# Fitting a minibinder to a DUF2487 family protein

How do you grip a surface where oily and charged groups sit side by side? That is the problem posed by our target, a DUF2487 family protein from Thermoactinomycetaceae. Its helices and loops mix aromatic rings with arginines, acids and exposed backbone, and a binder must make up for the water it strips from any polar group it covers.

Here is the target: MRLSSLDQEDWIRWAPYVDTLLLPLYRVRITGKQPDLEEARRVREVAARVERELTGRLLLLPAIPYAAADPGSLLRYVESVAEEVKGDFHHFFLLAPEAYRTWLEPGIDGEGEWLFLPGETDSEPEEQATKISDEIVTRWNENSEE

And here is our starting minibinder, 75 residues long: MKKEDKKKLKKLEKNTELFGKRLTSKEYIELFVKEGLDEKVVKKVFKDLGFDNEEEELPANPQSMAHIVKKHLSQ

Predicted structure:
């Protein structure tokens, strides 16, 4: 399900079973009023495909268009969201470009479960989405063998 | 819920070949019965969840549906 297009009747029906949030993030760069949106497009496309592959249990949030260079602001926002939703959601996944891993390193051990999208690959967006979906399913089944 | 049924549902939750599949309520009942769940139990679960329109394509993929059924049977 996607927050940006929720039907209220569908949400009431499915909300007890939606226990996972997916939050995409990317940087919006605008230079000379000509934005570079390629990274944003790929992150959004992969996130949308993951939501289609795993629909029924996962709520896709609108992406954070991060324009600032400060990772601390982003990490504090993520922590605040995680704290607010922890009573209602069991998983809070964050989807970001792999290039952000080093930039975010100081806060990766904090709230949220980071998923990184490889930037330089021959993989189709569908294949990338399936790899992310596989990781989410793995996280879902952690300690479920009892 | 029976221990065997929980194991069968967990197997479906992990089946990556089912990614992106959208099935009707009837097709889901058939899938779960084929995997060895009791038809009466599955039909009751689907009725309790409001999924009893056999021709309705459900907005949940097979992995998510298996999780939903498992969660309902564990209540």

All the structures and binding outcomes we discuss come from computation, and none has been measured. The starting design has no reliably predicted position on the target. A script chooses the mutations, and each mutant is built on the running best and compared with it.

## Helix 4 and the binder's loops

We begin by changing the binder's alanine 60 to threonine and histidine 67 to lysine. The mutant ranks worse. Position 60 lies in a loop and position 67 in helix 4, but neither design docks convincingly, so we have no contacts to consult and cannot divide the blame.

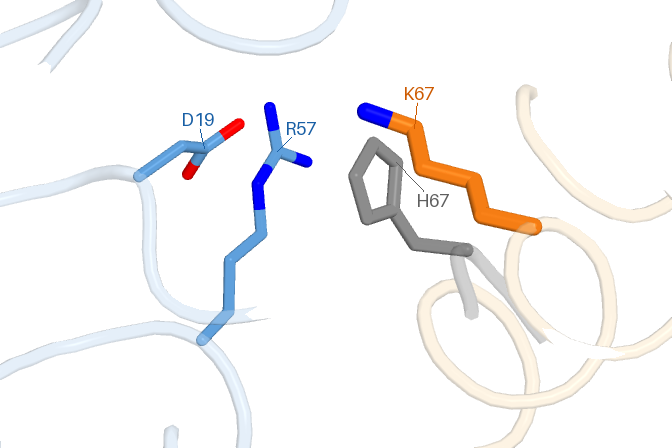
Histidine 67 to lysine, with the old side chain in gray, the new one in orange, and target Asp19 and Arg57 in blue. Only one of the repeated predictions is pictured each time, with dashes for its possible hydrogen bonds; the text follows the consensus of the predictions, so the two can differ.

Next we change phenylalanine 51 to leucine, in a binder loop. Predicted affinity stays about the same. Leu51 lies against target Trp14, a reasonable hydrophobic pairing, but the contact brings no clear advantage and we keep the starting design.

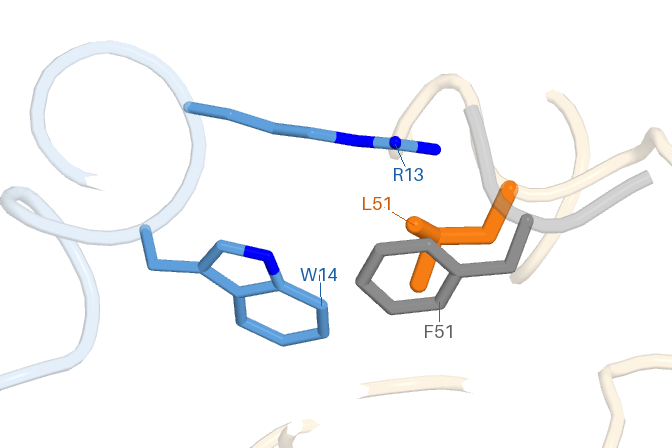
Phenylalanine 51 to leucine, with target Arg13 and Trp14.

What about histidine 72 to phenylalanine, in helix 4? The ranking hardly moves. The new ring only grazes target Tyr17, probably burying too little surface to matter.

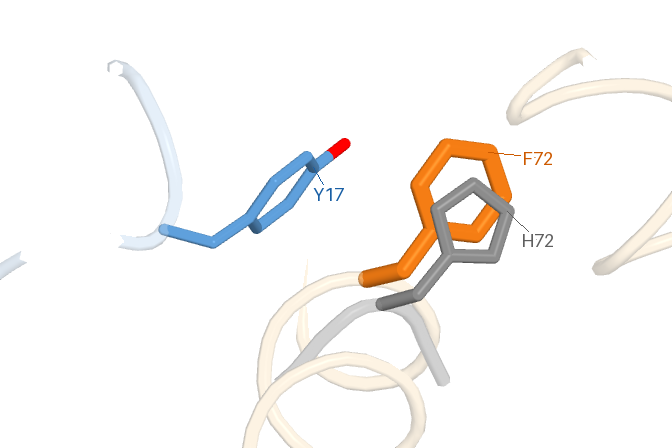
Histidine 72 to phenylalanine, with target Tyr17.

In another binder loop, we change phenylalanine 19 to lysine. This is expected to make little difference. With no dependable placement before or after, swapping a ring for a positive charge tells us little about what the position prefers.

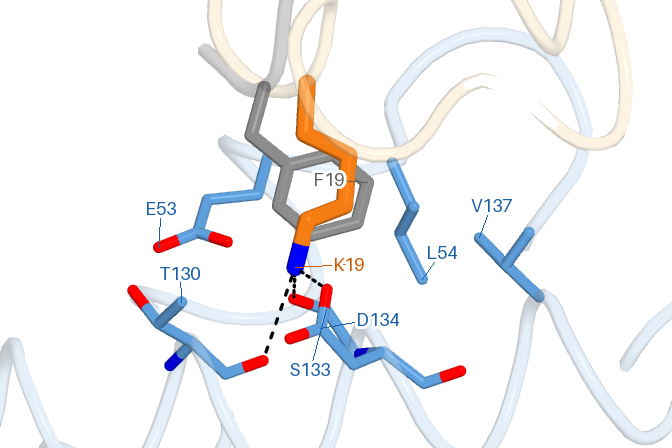
Phenylalanine 19 to lysine, with target Glu53, Leu54, Ser133, Asp134 and Val137.

Now we pair alanine 60 to isoleucine with serine 64 to valine. The result is a large predicted gain, and the binder takes up a defined position. From its loop, Ile60 rests against target Trp14 and Thr55. From helix 4, Val64 nestles among target Leu54, Gly56, Arg57 and Trp140.

Both new side chains are branched and nonpolar. Because glycine has no side chain, target Gly56 plausibly leaves room for such groups to come close and displace water. This mutant alone cannot apportion the credit, and both mutations enter the running best.

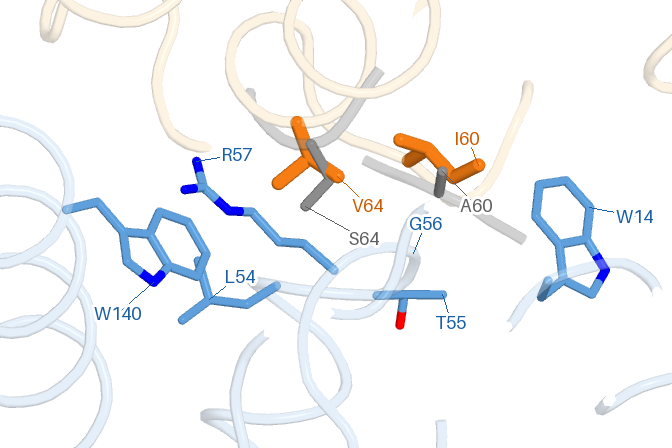
Alanine 60 to isoleucine and serine 64 to valine, with target Trp14, Leu54, Thr55, Gly56, Arg57 and Trp140.

## Around the target's Tyr17

On that design we change leucine 49 to arginine, in helix 3, and histidine 67 to tyrosine. This mutant is expected to be a much weaker binder. Binder Leu49 lies against target Tyr17 and uses its backbone to hydrogen bond to target Arg13. Arg49 keeps the Tyr17 contact and hydrogen bonds there, but loses Arg13. Tyr67 still touches target Arg57, while trading histidine's hydrogen bond to the Tyr17 backbone for one to target Asp19.

Contacts shift elsewhere too, with binder Ile68 leaving target Gly56. New hydrogen bonds apparently do not pay for a disturbed fit, though either mutation could be responsible.

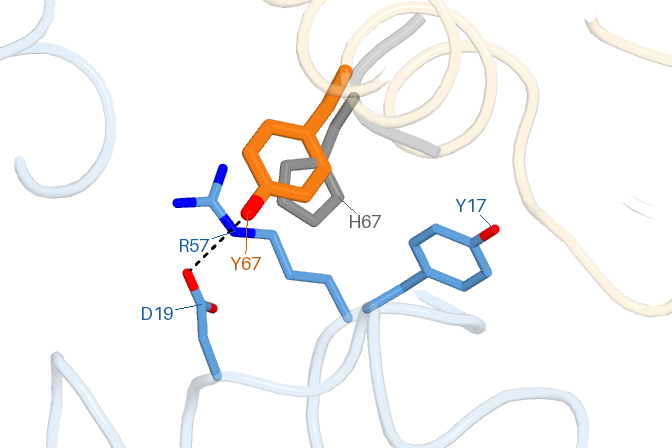
Histidine 67 to tyrosine, with target Tyr17, Asp19 and Arg57.

We then try histidine 67 to aspartate on its own. Predicted affinity decreases sharply. You might expect an acid to pair with target Arg57, yet the binder no longer docks reliably. Target Asp19 is also nearby and could repel it. Taken with the tyrosine mutant, this suggests that histidine's bond to the target backbone is hard to replace.

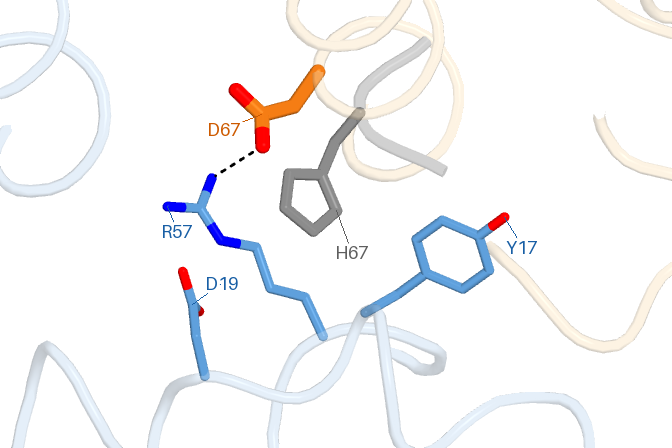
Histidine 67 to aspartate, with target Tyr17, Asp19 and Arg57.

One residue along helix 4, we change isoleucine 68 to tyrosine. It ranks far worse. Tyr68 keeps isoleucine's contacts with target Tyr17 and Gly56, and even adds a hydrogen bond to the Gly56 backbone. However, binder His67 and His72 both lose their hydrogen bonds to Tyr17. A likely reading is that the larger ring displaces its neighbors.

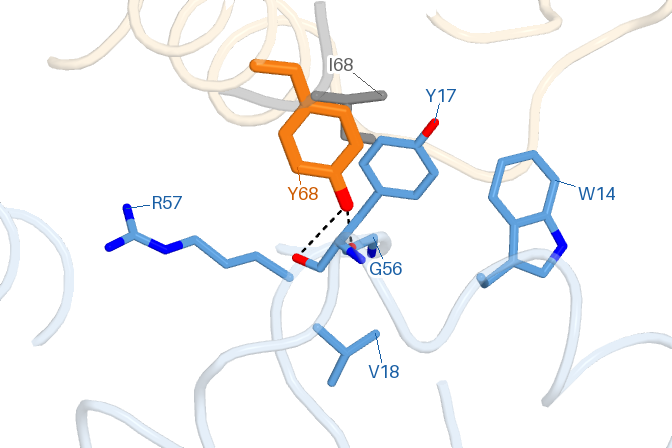
Isoleucine 68 to tyrosine, with target Trp14, Tyr17, Gly56 and Arg57.

## Between the target's Leu54 and Trp140

Also in helix 4, we change glutamine 63 to tryptophan. The mutation is expected to hurt. Gln63 only brushes target Val137, whereas Trp63 spreads over Leu54, Val137 and Trp140. Next door, though, binder Val64 loses touch with target Arg57 and Trp140, so the added bulk may come at the expense of existing packing.

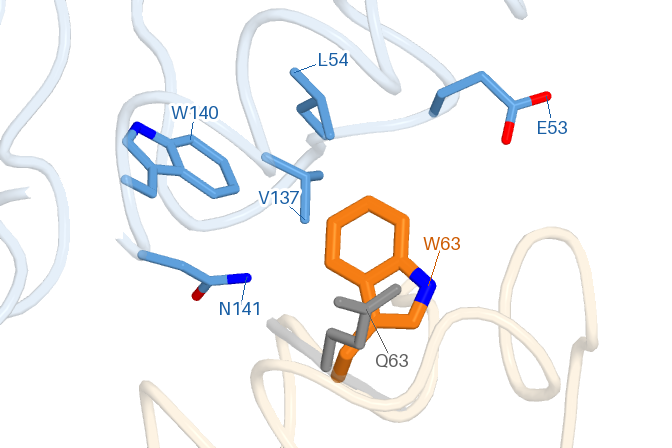
Glutamine 63 to tryptophan, with target Leu54, Val137 and Trp140.

Now take valine 64 to lysine. We get a large predicted loss. Valine's contacts with target Leu54, Gly56, Arg57 and Trp140 give way to a complex with no trustworthy arrangement. A long, positively charged side chain presumably fits poorly in a mostly nonpolar spot bordered by arginine.

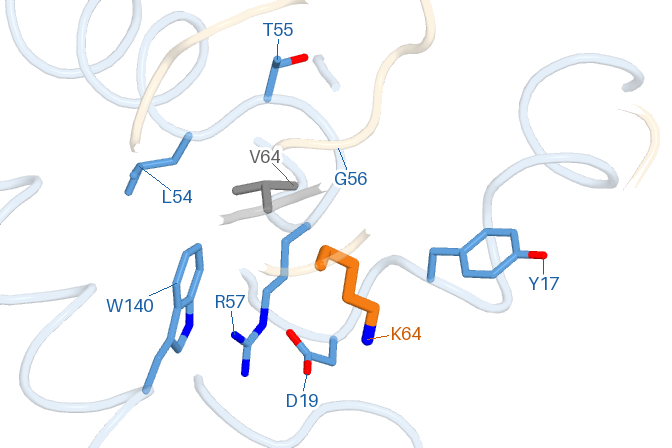
Valine 64 to lysine, with target Leu54, Gly56, Arg57 and Trp140.

## Helix 3 and the loop that follows

In helix 3, we change leucine 49 to tyrosine. The mutant ranks far worse. Leucine sits by target Arg13 and Tyr17, but with tyrosine the binder's position becomes too uncertain to read. Both replacements we have seen here are larger and more polar than leucine, which hints at a preference for a modest aliphatic group.

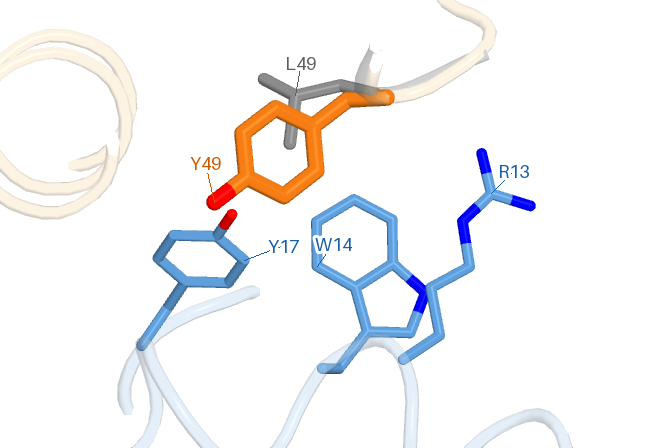
Leucine 49 to tyrosine, laid onto the earlier design's pose, with target Arg13, Trp14 and Tyr17.

Next comes proline 59 to aspartate, in the loop beside binder Ile60. Predicted affinity increases, and this becomes the running best. Either residue merely skims target Arg52 and Thr55, so local contacts do not explain the gain. Farther off, binder Thr16 meets target Val137 and binder Phe19 meets target Asp134, while Val64 loses target Trp140. Perhaps removing proline's rigid ring lets the binder settle differently.

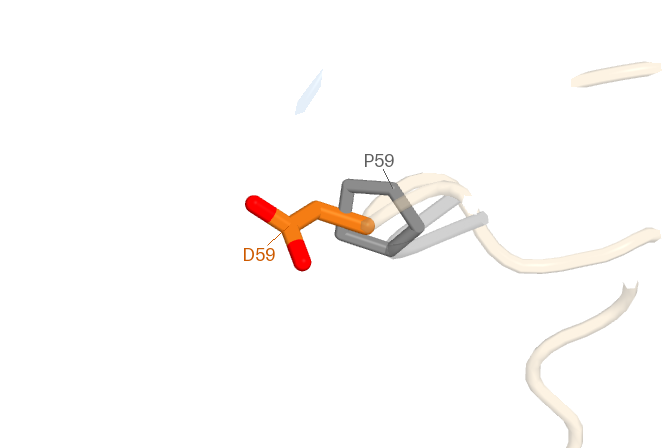
Proline 59 to aspartate, with no target residue close enough to be drawn.

Just past helix 3, we change glycine 50 to aspartate. The prediction is essentially unchanged. Like glycine, Asp50 makes only glancing contact with target Arg13, and no salt bridge forms. Binder Lys10 gains a hydrogen bond to the backbone of target Ser144, without evident benefit. We keep glycine.

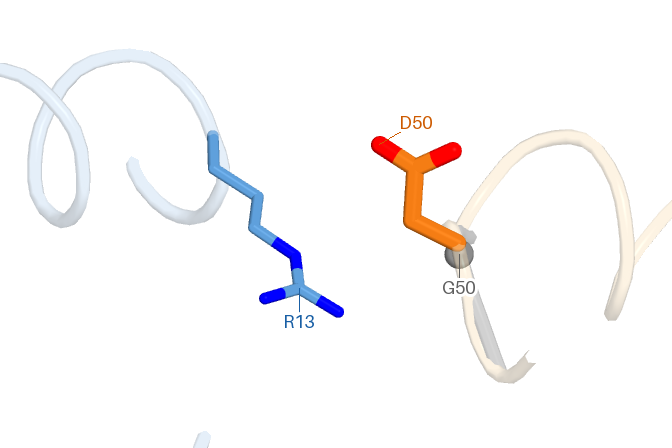
Glycine 50 to aspartate, with target Arg13.

## Over the target's Gly56

Back in helix 4, we combine valine 64 to isoleucine with isoleucine 68 to phenylalanine. The pair is expected to hurt. Ile64 keeps valine's contacts and reaches target Trp140, while Phe68 keeps target Tyr17 and Gly56 and adds Trp14. Meanwhile, binder Ile60 loses Trp14, and binder His72 no longer lies against Tyr17. Extra bulk again seems to displace neighbors, although we cannot say which mutation is responsible.

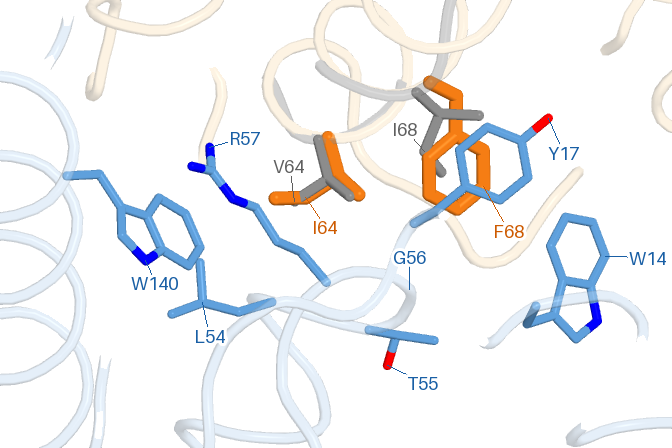
Valine 64 to isoleucine and isoleucine 68 to phenylalanine, with target Trp14, Tyr17, Leu54, Gly56 and Trp140.

## Along the target's C-terminal helix

We return to a binder loop and change phenylalanine 19 to isoleucine. This mutant ranks better and becomes the running best. Phe19 touches target Glu53, Leu54, Ser133, Asp134 and Val137, and the smaller Ile19 keeps only Glu53, Ser133 and Val137.

Elsewhere, binder Gln63 now rests on Val137, Val64 regains target Trp140, and the backbone of binder Glu13 hydrogen bonds to target Asn141, though binder Asn61 loses a hydrogen bond to Glu53. The smaller side chain may let the rest of the binder approach this helix more closely.

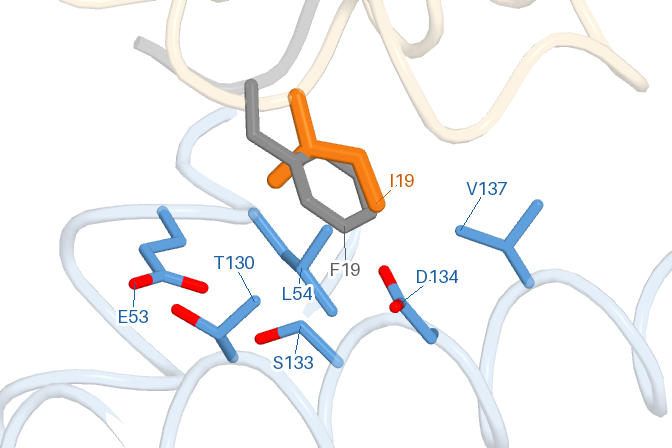
Phenylalanine 19 to isoleucine, with target Glu53, Leu54, Ser133, Asp134 and Val137.

Now we change lysine 14 to glutamate, in helix 1, and glutamine 75 to isoleucine, at the binder's tail. There is no clear predicted gain or loss, so neither is kept. Residue 14 leans on target Asn141 with either charge, and residue 75 stays at the fringe of target Pro16 and Tyr17. Binder Glu13 loses its salt bridge to target Arg57, which suggests that this bridge is not decisive.

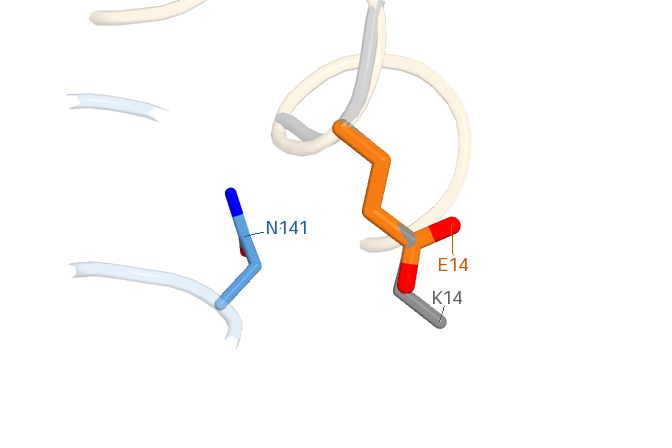
Lysine 14 to glutamate, with target Asn141.

What happens if we change valine 64 to serine, restoring the starting residue? Predicted affinity decreases steeply. Ser64 hydrogen bonds to the backbone of target Leu54 and Thr55 and still touches Gly56, but gives up valine's packing against Leu54 and Trp140. Binder Ile60 also loses target Thr55, and Gln63 loses target Val137. This mutant isolates position 64, and it suggests that nonpolar packing is worth more here than hydrogen bonds that water could equally supply.

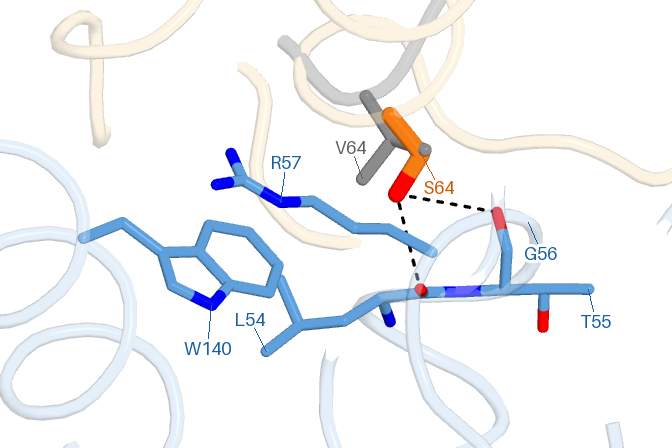
Valine 64 to serine, with target Leu54, Thr55, Gly56, Arg57 and Trp140.

## The interface as a whole

The overall best design carries phenylalanine 19 to isoleucine, proline 59 to aspartate, alanine 60 to isoleucine and serine 64 to valine. It ranks far better than the start, and its interface is predicted with confidence.

Here is its sequence: MKKEDKKKLKKLEKNTELIGKRLTSKEYIELFVKEGLDEKVVKKVFKDLGFDNEEEELDINPQVMAHIVKKHLSQ

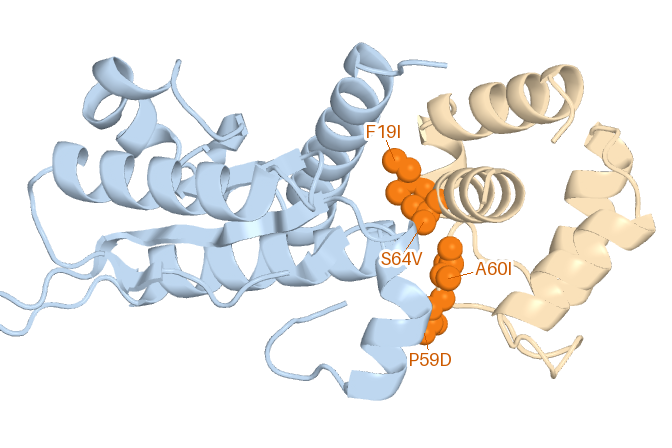
The final complex, with the target in pale blue, the binder in pale orange, and side chains that differ from the start as orange spheres.

So what does this target want? The predictions favor compact aliphatic side chains. The firmest case is binder Val64, against target Leu54, Gly56 and Trp140. Binder Ile60 covers target Trp14, Thr55 and Gly56, although its contribution is never isolated, and isoleucine is favored over phenylalanine at position 19, facing target Ser133 and Val137.

Around target Tyr17, the predictions favor keeping binder Leu49 and Ile68 for packing and His67 for its hydrogen bond to the backbone. They prefer aspartate to proline at binder position 59, for reasons that remain unclear, and seem indifferent to the mutations tried at 14, 50 and 75.

They argue against lysine or serine at binder position 64, aspartate at 67, and large aromatic rings at 49, 63 or 68. On this surface, an added contact or hydrogen bond is unlikely to improve the prediction if the neighboring residues lose their fit.